# An antibody Fv against a Streptomyces I36 peptidase inhibitor

The target is a Streptomyces protein of peptidase inhibitor family I36, or possibly one domain of it.

Target sequence: MKARFRKRAGVGVAALLMTVGTAVASAPPASADVSQCPREHVCVWDNDVAYGEPRWKSTGNLYNLHSEHGMVIVNNGVYFPGADHIRFNVTSGGANYQGCLHYPNDPNRDSFIGAVTLNSAVWGPEC

Starting Fv: VH: EVQLQQSGPELVKPGASVKISCKASGYTDDNLNIHWVKQSHGKSLEWVGYTVSLFDYTGYNQKFKSKATLTLDNSSRTAYMELRSLTSEDSAVYYCVRVEVDHGGAAAMYWGQGTTLTVSS VL: DIKMTQSPSSMYASLGERVTITCKASQGINNGLSWFQQKPGKSPKTLIYRTSRLADGVPSRFSGSGSGQDYSLTISSLEYEDMGIYYCLQYNQEPLTFGAGTKLELK

Here is the predicted structure of the unmutated complex.
């Protein structure tokens, strides 16, 4: 089985390889209701469809969050150069992935299926 | 408590280059976010650009892109601004400003003591 | 570039007086505005960030308000140490831009 993940985008960084996985699921529906993430926050649901309220939310960084049932990560921050994008690092299916959530433009969200650990989500610059 | 210590005043001739430093000390996280501001004649303020240490990222005000080079050495926690091809219009006080990342990208700003640059022939 | 129009350019005020300084942005800036004070020969000191949030160590007589294009800084009861130049800064859009300043002098 093959774990679903997004490749890390970055200059001068070696490609991330994924070798172990679970069944691949499609991305959360575009209609998933992420409006429960308050302004100025990064928010994380412990499911892969953003059902209900986010389990974790912060106006600062987030570290070491785990879910057995997927995650959705949303950036509902405010503009500030160097400090308005969420740079995040996850472990999913035994593979490590680094991503970037934009503000104010898409993509401002990302999702992962199955067991996933959000190692860090840090406010930083454009990717 | 975070403190910013800038390098001392500079008196230089036109056409030269200068490198101003800004060292962050005290308890800070791994991610320094340092902005630079030019203040001419004690009044007019202009944003030059910024560096972010964790991601090795630099952004510029387009007005200053040909004049300034911003760098950051995370191991020494020191940001640098190099100004090149100096003219009298570059004479100013230059501040570094530490941005504390909080509130979803809304951030408190802490100013250095300033570095006076005088360019005279 | 977003133009920040600061008013007044200078003013005289008496100790204990309520003082209000304004900034108008040429377009909405979504509360991405800071106020700072600069005394002669000193570096700036941040007073307010994100329109209304008081920075650490700033006396409660300072307050900020506004939305959209229109923002203000209020000193509820002027103290001697409040003399100096006050600037606004918008950080909703690059390049970050400053007001021209308001010089506050003792009457």
């Amino acid at each position: 089985m093959k774990a679903r993940f997004r490749k890390r985008a970055g200059v001068g960084v070696a490609a991330l390889l994924m070798t172990v996985g679970t069944a691949v699921a499609s991305a959360p529906p575009a209609s998933a209701d992420v409006s429960q993430c308050p302004r100025e926050h990064v928010c994380v649901w412990d499911n892969d469809v953003a059902y209900g309220e986010p389990r974790w939310k912060s106006t600062g960084n987030l570290y070491n969050l785990h879910s057995e049932h997927g995650m959705v990560i949303v950036n509902n921050g405010v503009y500030f150069p160097g400090a308005d994008h969420i740079r995040f690092n996850v472990t999913s299916g035994g593979a490590n992935y680094q991503g970037c959530l934009h503000y104010p433009n898409d993509p401002n969200r990302d999702s992962f299926i199955g067991a996933v650990t959000l190692n860090s989500a840090v406010w930083g610059p454009e990717c | 408590e975070v403190q910013l210590q800038q390098s001392g005043p500079e008196l230089v001739k036109p056409g030269a280059s200068v490198k101003i430093s800004c060292k962050a000390s005290g308890y800070t996280d791994d991610n320094l976010n340092i902005h630079w501001v030019k203040q001419s004649h004690g009044k007019s303020l202009e944003w030059v650009g910024y560096t972010v240490s964790l991601f090795d990222y630099t952004g510029y005000n387009q007005k200053f892109k040909s004049k300034a080079t911003l760098t950051l050495d995370n191991s020494s926690r020191t940001a640098y601004m190099e100004l090149r091809s100096l003219t009298s219009e570059d004479s100013a006080v230059y501040y570094c400003v530490r941005v504390e990342v909080d509130h979803g990208g809304a951030a408190a700003m802490y100013w250095g003591q300033g570095t006076t640059l005088t360019v005279s022939s | 570039d977003i133009k920040m129009t600061q008013s007044p350019s200078s003013m005289y005020a008496s100790l204990g007086e309520r003082v209000t300084i304004t900034c108008k942005a040429s377009q909405g800036i979504n509360n991405g505005l800071s106020w700072f004070q600069q005394k002669p020969g000193k570096s700036p000191k941040t007073l307010i960030y994100r329109t209304s949030r008081l920075a650490d160590g700033v006396p409660s007589r300072f307050s900020g308000s506004g939305s959209g294009q229109d923002y203000s800084l209020t000193i509820s009861s002027l103290e001697y140490e409040d003399m100096g130049i006050y600037y606004c800064l918008q950080y909703n859009q690059e390049p970050l831009t400053f007001g021209a300043g308001t010089k506050l002098e003792l009457k």

The site combines the target's V78 to A83 loop, its V122 to E126 stretch, residues S58 to N61, and E40, Y63 and R87. Binder residues carry VH or VL and are numbered sequentially along each chain, while unprefixed residues belong to the target. All structures and binding outcomes here are computer predictions rather than measurements. Each round edits the best design so far and is compared with it.

## The faces around W123 and Y79

Round 1 makes VH N33Y in CDR-H1 and VH A107R in CDR-H3, and the binder is predicted to grip the target better. The asparagine hydrogen bonds to the G82 backbone, whereas tyrosine covers G82, A83 and W123 and bonds to the W123 backbone. Arginine, replacing an alanine with no lasting contact, reaches F80 and the A83 backbone. Both plausibly fill unused space, and both carry forward.

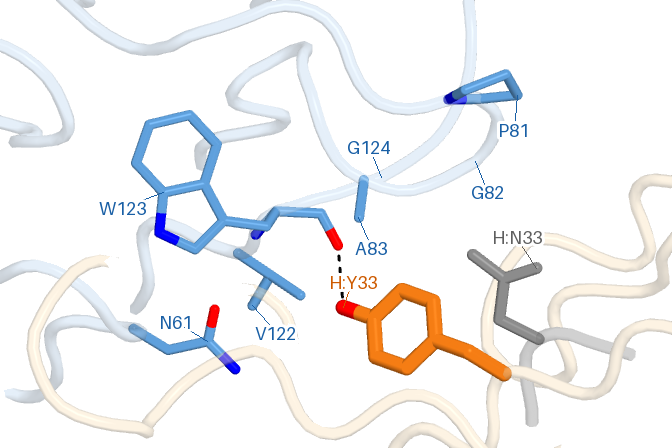
VH N33Y near G82, A83 and W123, with the old side chain gray, the new one orange and target residues blue. Only one of the repeated predictions is pictured each time, with dashes for its possible hydrogen bonds; the text counts only contacts that most of the models share.

In round 2, VL Y91T and VL N92R in CDR-L3 strengthen the predicted association. Threonine keeps the tyrosine's contact with F80 using less bulk. Arginine lies against Y79, which asparagine only grazes, and VL N30 joins it there. Better coverage of that ring may explain the gain, and both edits are kept.

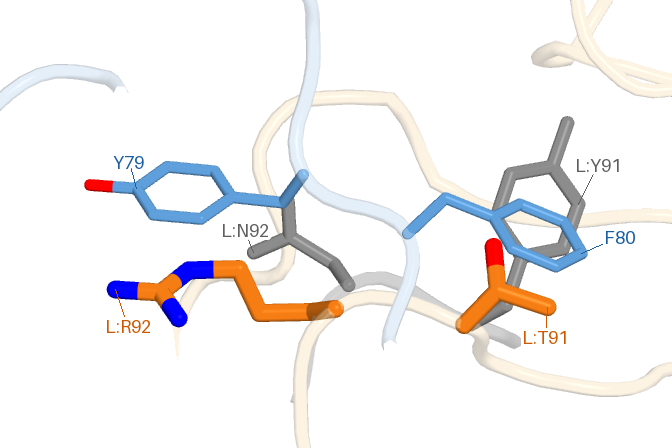
VL Y91T and VL N92R beside Y79 and F80.

Round 3 tries VH Y33H and VH R107H, and predicted binding is about unchanged. VH H33 trades A83 and W123 for F80 and a bond to the P81 backbone. VH H107 retains the arginine's F80 contact and A83 bond. These substitutes may compensate, but neither is adopted.

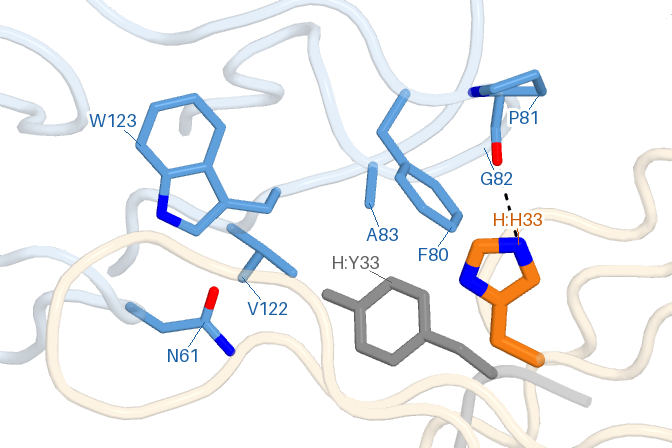
VH Y33H among F80, P81, G82 and W123.

According to the prediction, round 4's VH Y33S and VH Y57F make the binder worse at holding the target. Serine loses the tyrosine's hold on G82, A83 and W123, while CDR-H2's VH F57 keeps P125 and adds E126. The short serine is the likelier cause, although the VL contacts with Y79 also disappear.

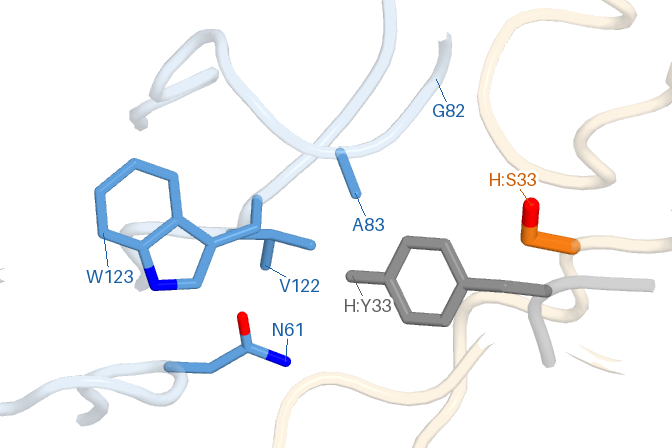
VH Y33S near G82, A83 and W123.

## The flanks at E40 and P125

In round 5, VH D102N and VL R53Y seem to do little to modelled binding. In CDR-H3, the aspartate's contact with G60 becomes a faint one with T59. In CDR-L2, a salt bridge to E40 becomes a hydrogen bond. Neither charge appears essential, and the best design so far stands.

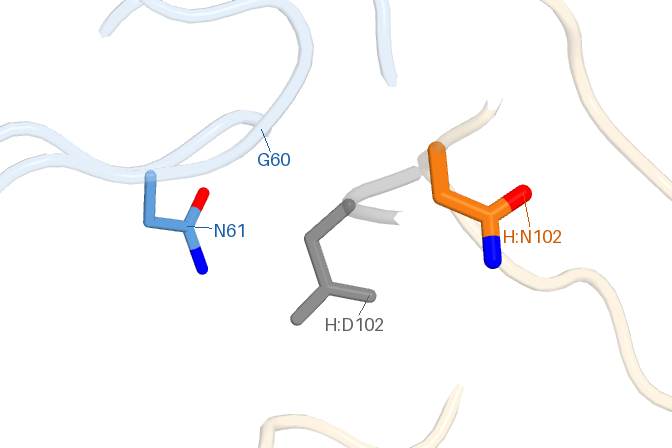
VH D102N beside G60 and N61.

Round 6, with VH F55S and VH V101F, is worth a look because it severely impairs predicted binding. Beforehand, VH F55 in CDR-H2 spans R87, V122, G124 and P125, and VH V101 in CDR-H3 rests against W123. Afterwards no reliable pose emerges. Losing a broad aromatic contact or crowding W123 could each be responsible.

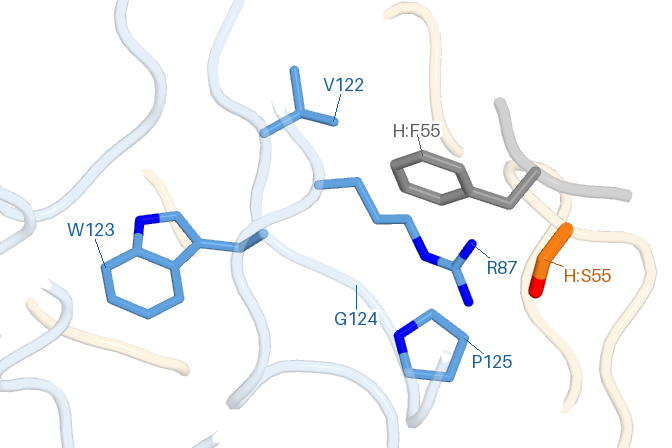
VH F55S near R87, V122, G124 and P125.

With round 7's VH R107Y and VL R50Y, the modelled grip is worse. VH Y107 keeps F80 and the A83 bond and adds V78. VL Y50 still meets V78 and E40, but without the arginine's salt bridge. Removing positive charge near acidic E40 might matter, though the pair does not isolate it.

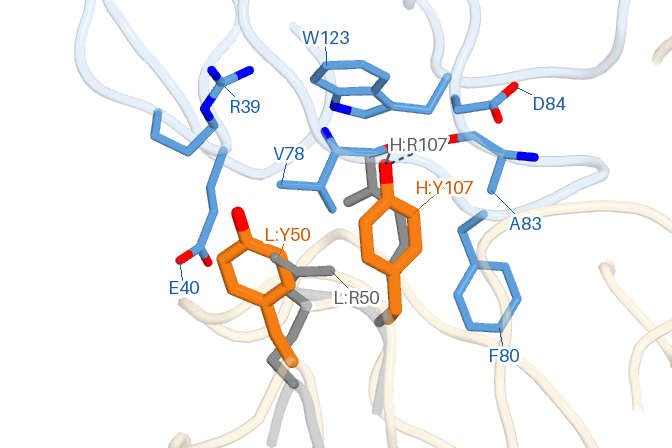
VH R107Y and VL R50Y around E40, V78, F80 and A83.

In round 8, VH V52S and VH Y57F greatly weaken the predicted association. Serine gives up the valine's contacts with G82 and P125, while phenylalanine stays against P125. VH Y33 also loses its packing with W123, and VH F55 with V122. The valine may brace these rings, but VH Y57F appears in round 4's setback too and cannot be cleared.

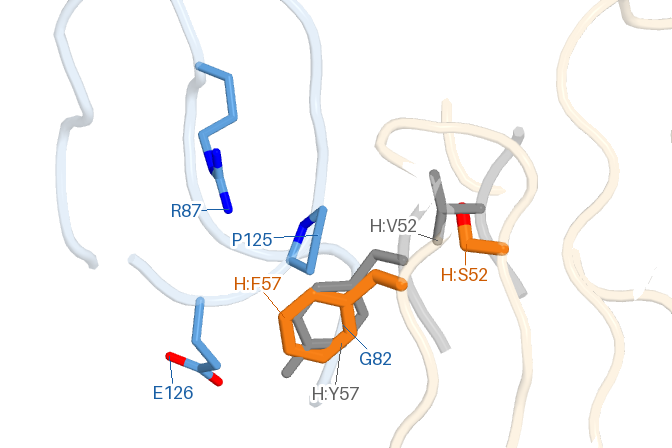
VH V52S and VH Y57F near G82 and P125.

## The loop from Y79 to A83

Round 9 brings VH Y33L and VH V101T, and computed binding stays about level. Leucine keeps only G82 from the tyrosine's contacts, and threonine just skims W123, where valine sat firmly. New contacts from VH H35 to P81 and VH Y50 to P125 may offset this. Neither edit is kept.

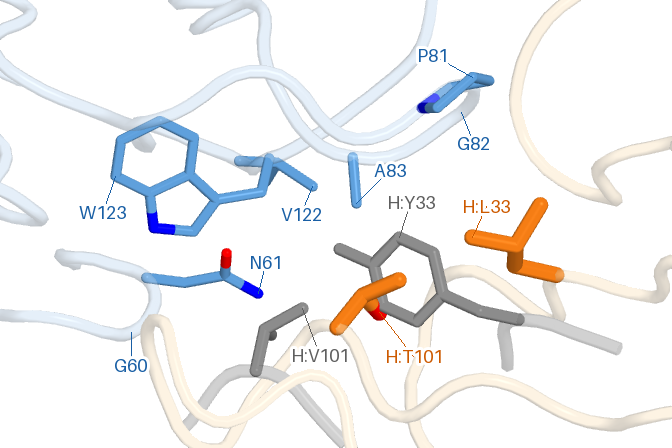
VH Y33L and VH V101T around G82, A83 and W123.

The prediction for round 10, VH Y33F with VH R107P, is a poorer hold on the target. Phenylalanine contacts F80, G82 and A83 but, lacking the hydroxyl, drops the W123 bond. Proline keeps F80 but cannot donate a hydrogen bond to A83. Since rounds 3 and 9 tolerate losing the tyrosine's bond, proline is the stronger suspect.

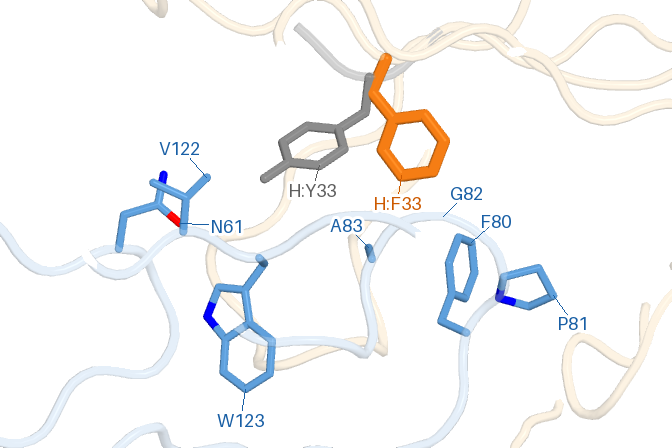
VH Y33F beside F80, G82, A83 and W123.

In round 11, VL N30K and VL T91Y seem to hurt modelled binding. In CDR-L1, lysine only brushes Y79, where asparagine makes firm contact. The restored VL Y91 meets F80 just as threonine does. Looser coverage of Y79 or extra bulk beside F80 could account for the loss.

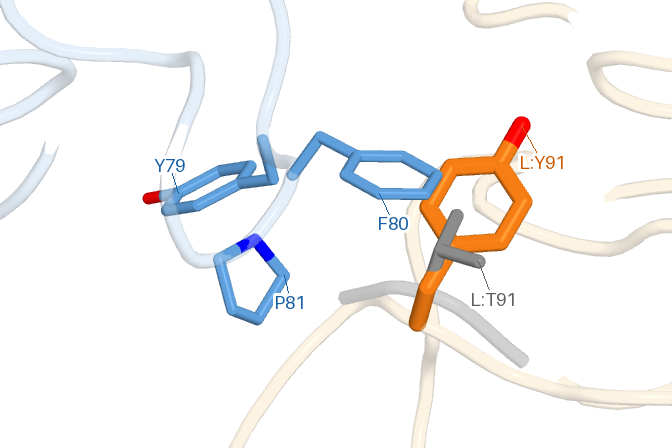
VL T91Y beside Y79, F80 and P81.

Round 12, with VL T91I and VL R92Q, is notable for hardly moving predicted binding. Isoleucine keeps F80 and adds Y79, while glutamine loosens the arginine's contact with Y79 and VL N30 lets go of it. The isoleucine may take over coverage of that ring. The best design so far is unchanged.

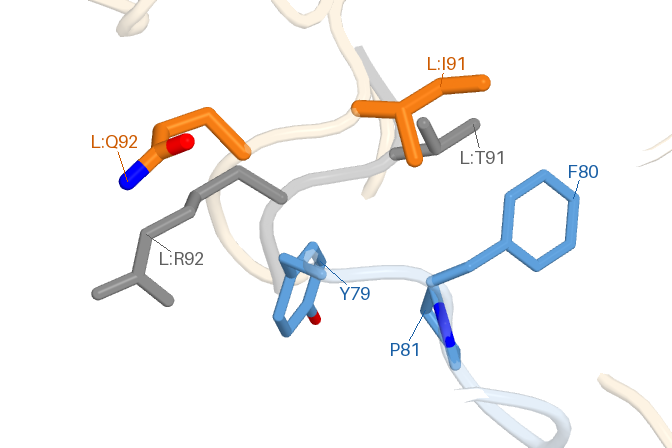
VL T91I and VL R92Q near Y79 and F80.

With VL R92K and VL L96D in round 13, the binder is expected to grip far worse. Lysine preserves the Y79 contact, but aspartate at the end of CDR-L3 almost loses the leucine's contact with P81. A carboxylate beside a nonpolar proline ring is probably costly, and VH contacts with G82 and W123 vanish too.

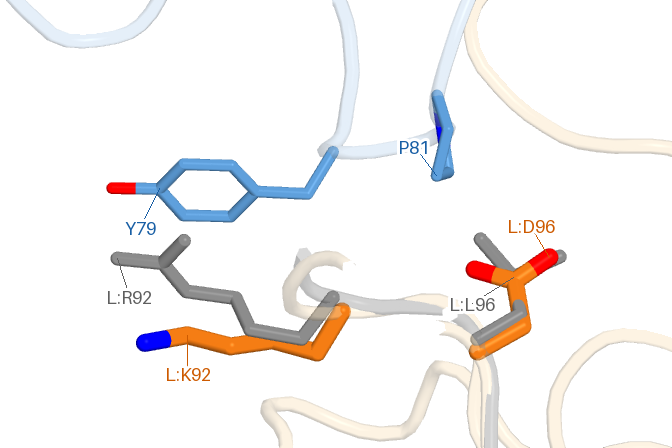
VL R92K and VL L96D near Y79 and P81.

## The T59 edge and the neighbouring loop

In round 14, VH L54G in CDR-H2 and VH G104H in CDR-H3 strengthen the predicted association. Glycine surrenders the leucine's contact with V122, and histidine, like the glycine before it, only grazes T59, so direct contacts do not explain the gain. Elsewhere, VH D102 and VH R107 form hydrogen bonds with T59 and VH Y50 reaches P125, although VL R50 loses its E40 salt bridge. The loops may be settling differently. Both edits carry forward.

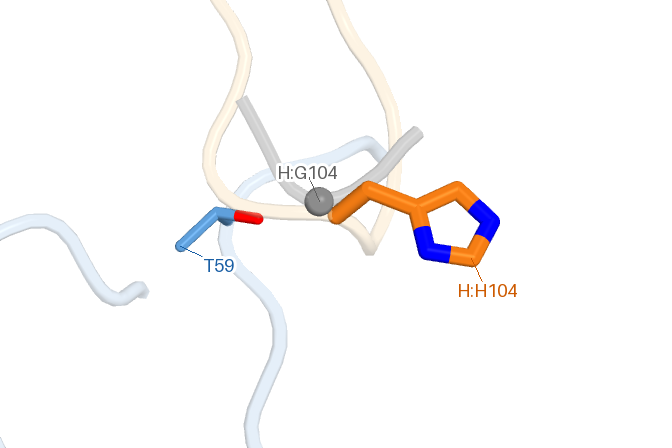
VH G104H beside T59.

Round 15 pairs VH Y33L with VL R92N, and predicted binding falls. Leucine keeps G82 and A83 but loses W123, and asparagine withdraws from Y79. Comparable losses are tolerated in rounds 9 and 12, so loosening both sides together may be the problem, though the partner edits and parent design differ.

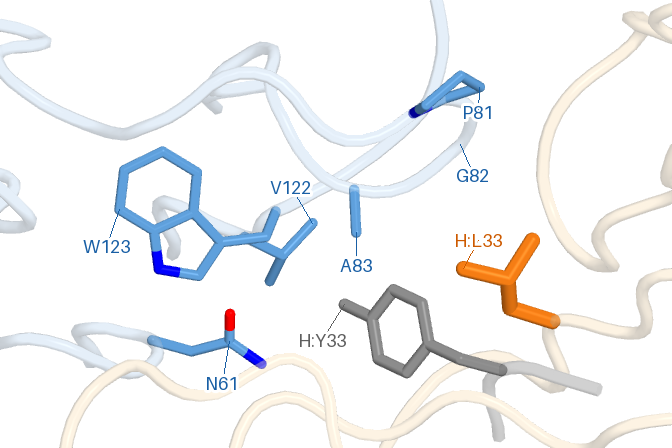
VH Y33L near G82, A83 and W123.

According to the prediction, round 16's VH Y50H and VH R107W leave the binder worse at holding the target. In CDR-H2, histidine keeps P81 but loses P125 and G82, including a bond to the G82 backbone. Tryptophan adds E40 and V78 and keeps the A83 bond, but drops the arginine's bond to T59. The broader contact apparently fails to repay these losses.

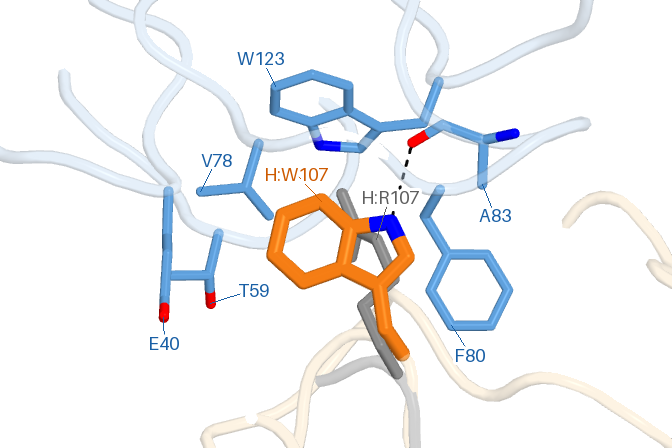
VH R107W among E40, T59, V78, F80, A83 and W123.

In round 17, VH D102P and VL L96F appear to hurt computed binding. Proline, which has no backbone NH, loses the aspartate's main-chain bonds with T59 and G60, and the VH R107 bond to T59 also goes. Phenylalanine keeps P81 and adds F80. A disturbed CDR-H3 backbone is a plausible cause, though crowding by the ring is possible.

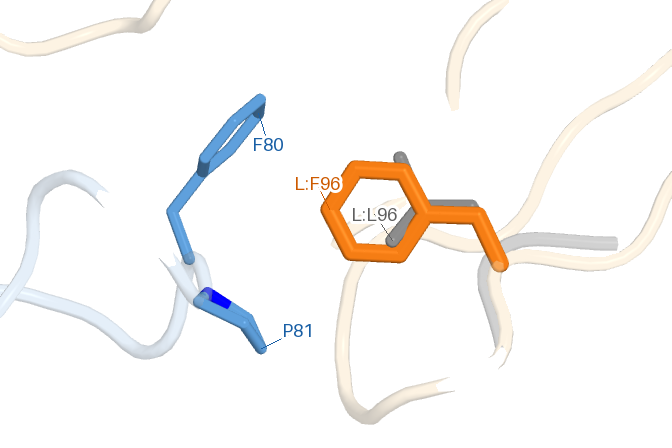
VL L96F beside F80 and P81.

## The complete interface

The best design overall comes from round 14 and carries VH N33Y, VH L54G, VH G104H, VH A107R, VL Y91T and VL N92R. It is predicted to bind far better than the starting Fv, with a confidently modelled interface.

Final Fv: VH: EVQLQQSGPELVKPGASVKISCKASGYTDDNLYIHWVKQSHGKSLEWVGYTVSGFDYTGYNQKFKSKATLTLDNSSRTAYMELRSLTSEDSAVYYCVRVEVDHHGARAMYWGQGTTLTVSS VL: DIKMTQSPSSMYASLGERVTITCKASQGINNGLSWFQQKPGKSPKTLIYRTSRLADGVPSRFSGSGSGQDYSLTISSLEYEDMGIYYCLQTRQEPLTFGAGTKLELK

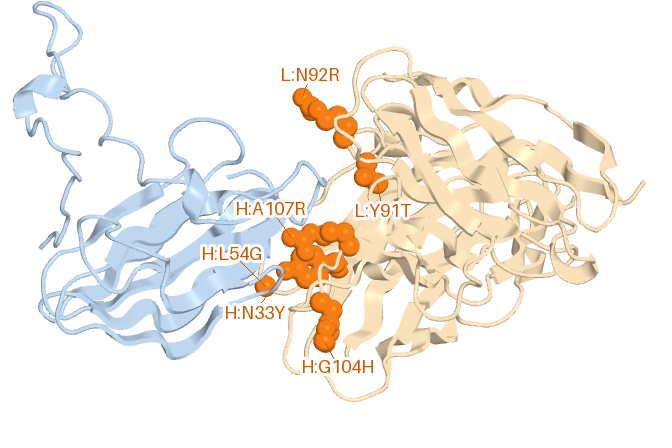
The final complex, with the target pale blue, the binder pale orange and side chains that differ from the start as orange spheres.

## What the target wants

Because every edit comes paired, individual preferences remain inferences. The predictions favor enclosing the Y79 to A83 loop in nonpolar surface. VH V99, VH M109 and a compact VL T91 meet F80, VL L96 meets P81, and VL N30 and the long VL R92 cover Y79.

Toward W123 and P125, they favor the rings of VH Y33, VH Y50, VH F55 and VH Y57, alongside the small hydrophobic VH V52 and VH V101. Histidine or leucine can be tolerated at VH 33, depending on the accompanying edit.

Exposed target backbone appears to want hydrogen bonds. VH R107 links T59 and A83, while VH D102, VH H103 and VH G105 engage the S58 to G60 edge, in a design with glycine at VH 54 and histidine at VH 104. Individual salt bridges to E40 look dispensable.

The predictions argue against serine at VH 33, VH 52 or VH 55, proline at VH 102 or VH 107, and a negative charge at VL 96. Pairs that put large aromatics at VH 101, VH 107, VL 91 or VL 96 also fare worse, so added bulk alone is not favored.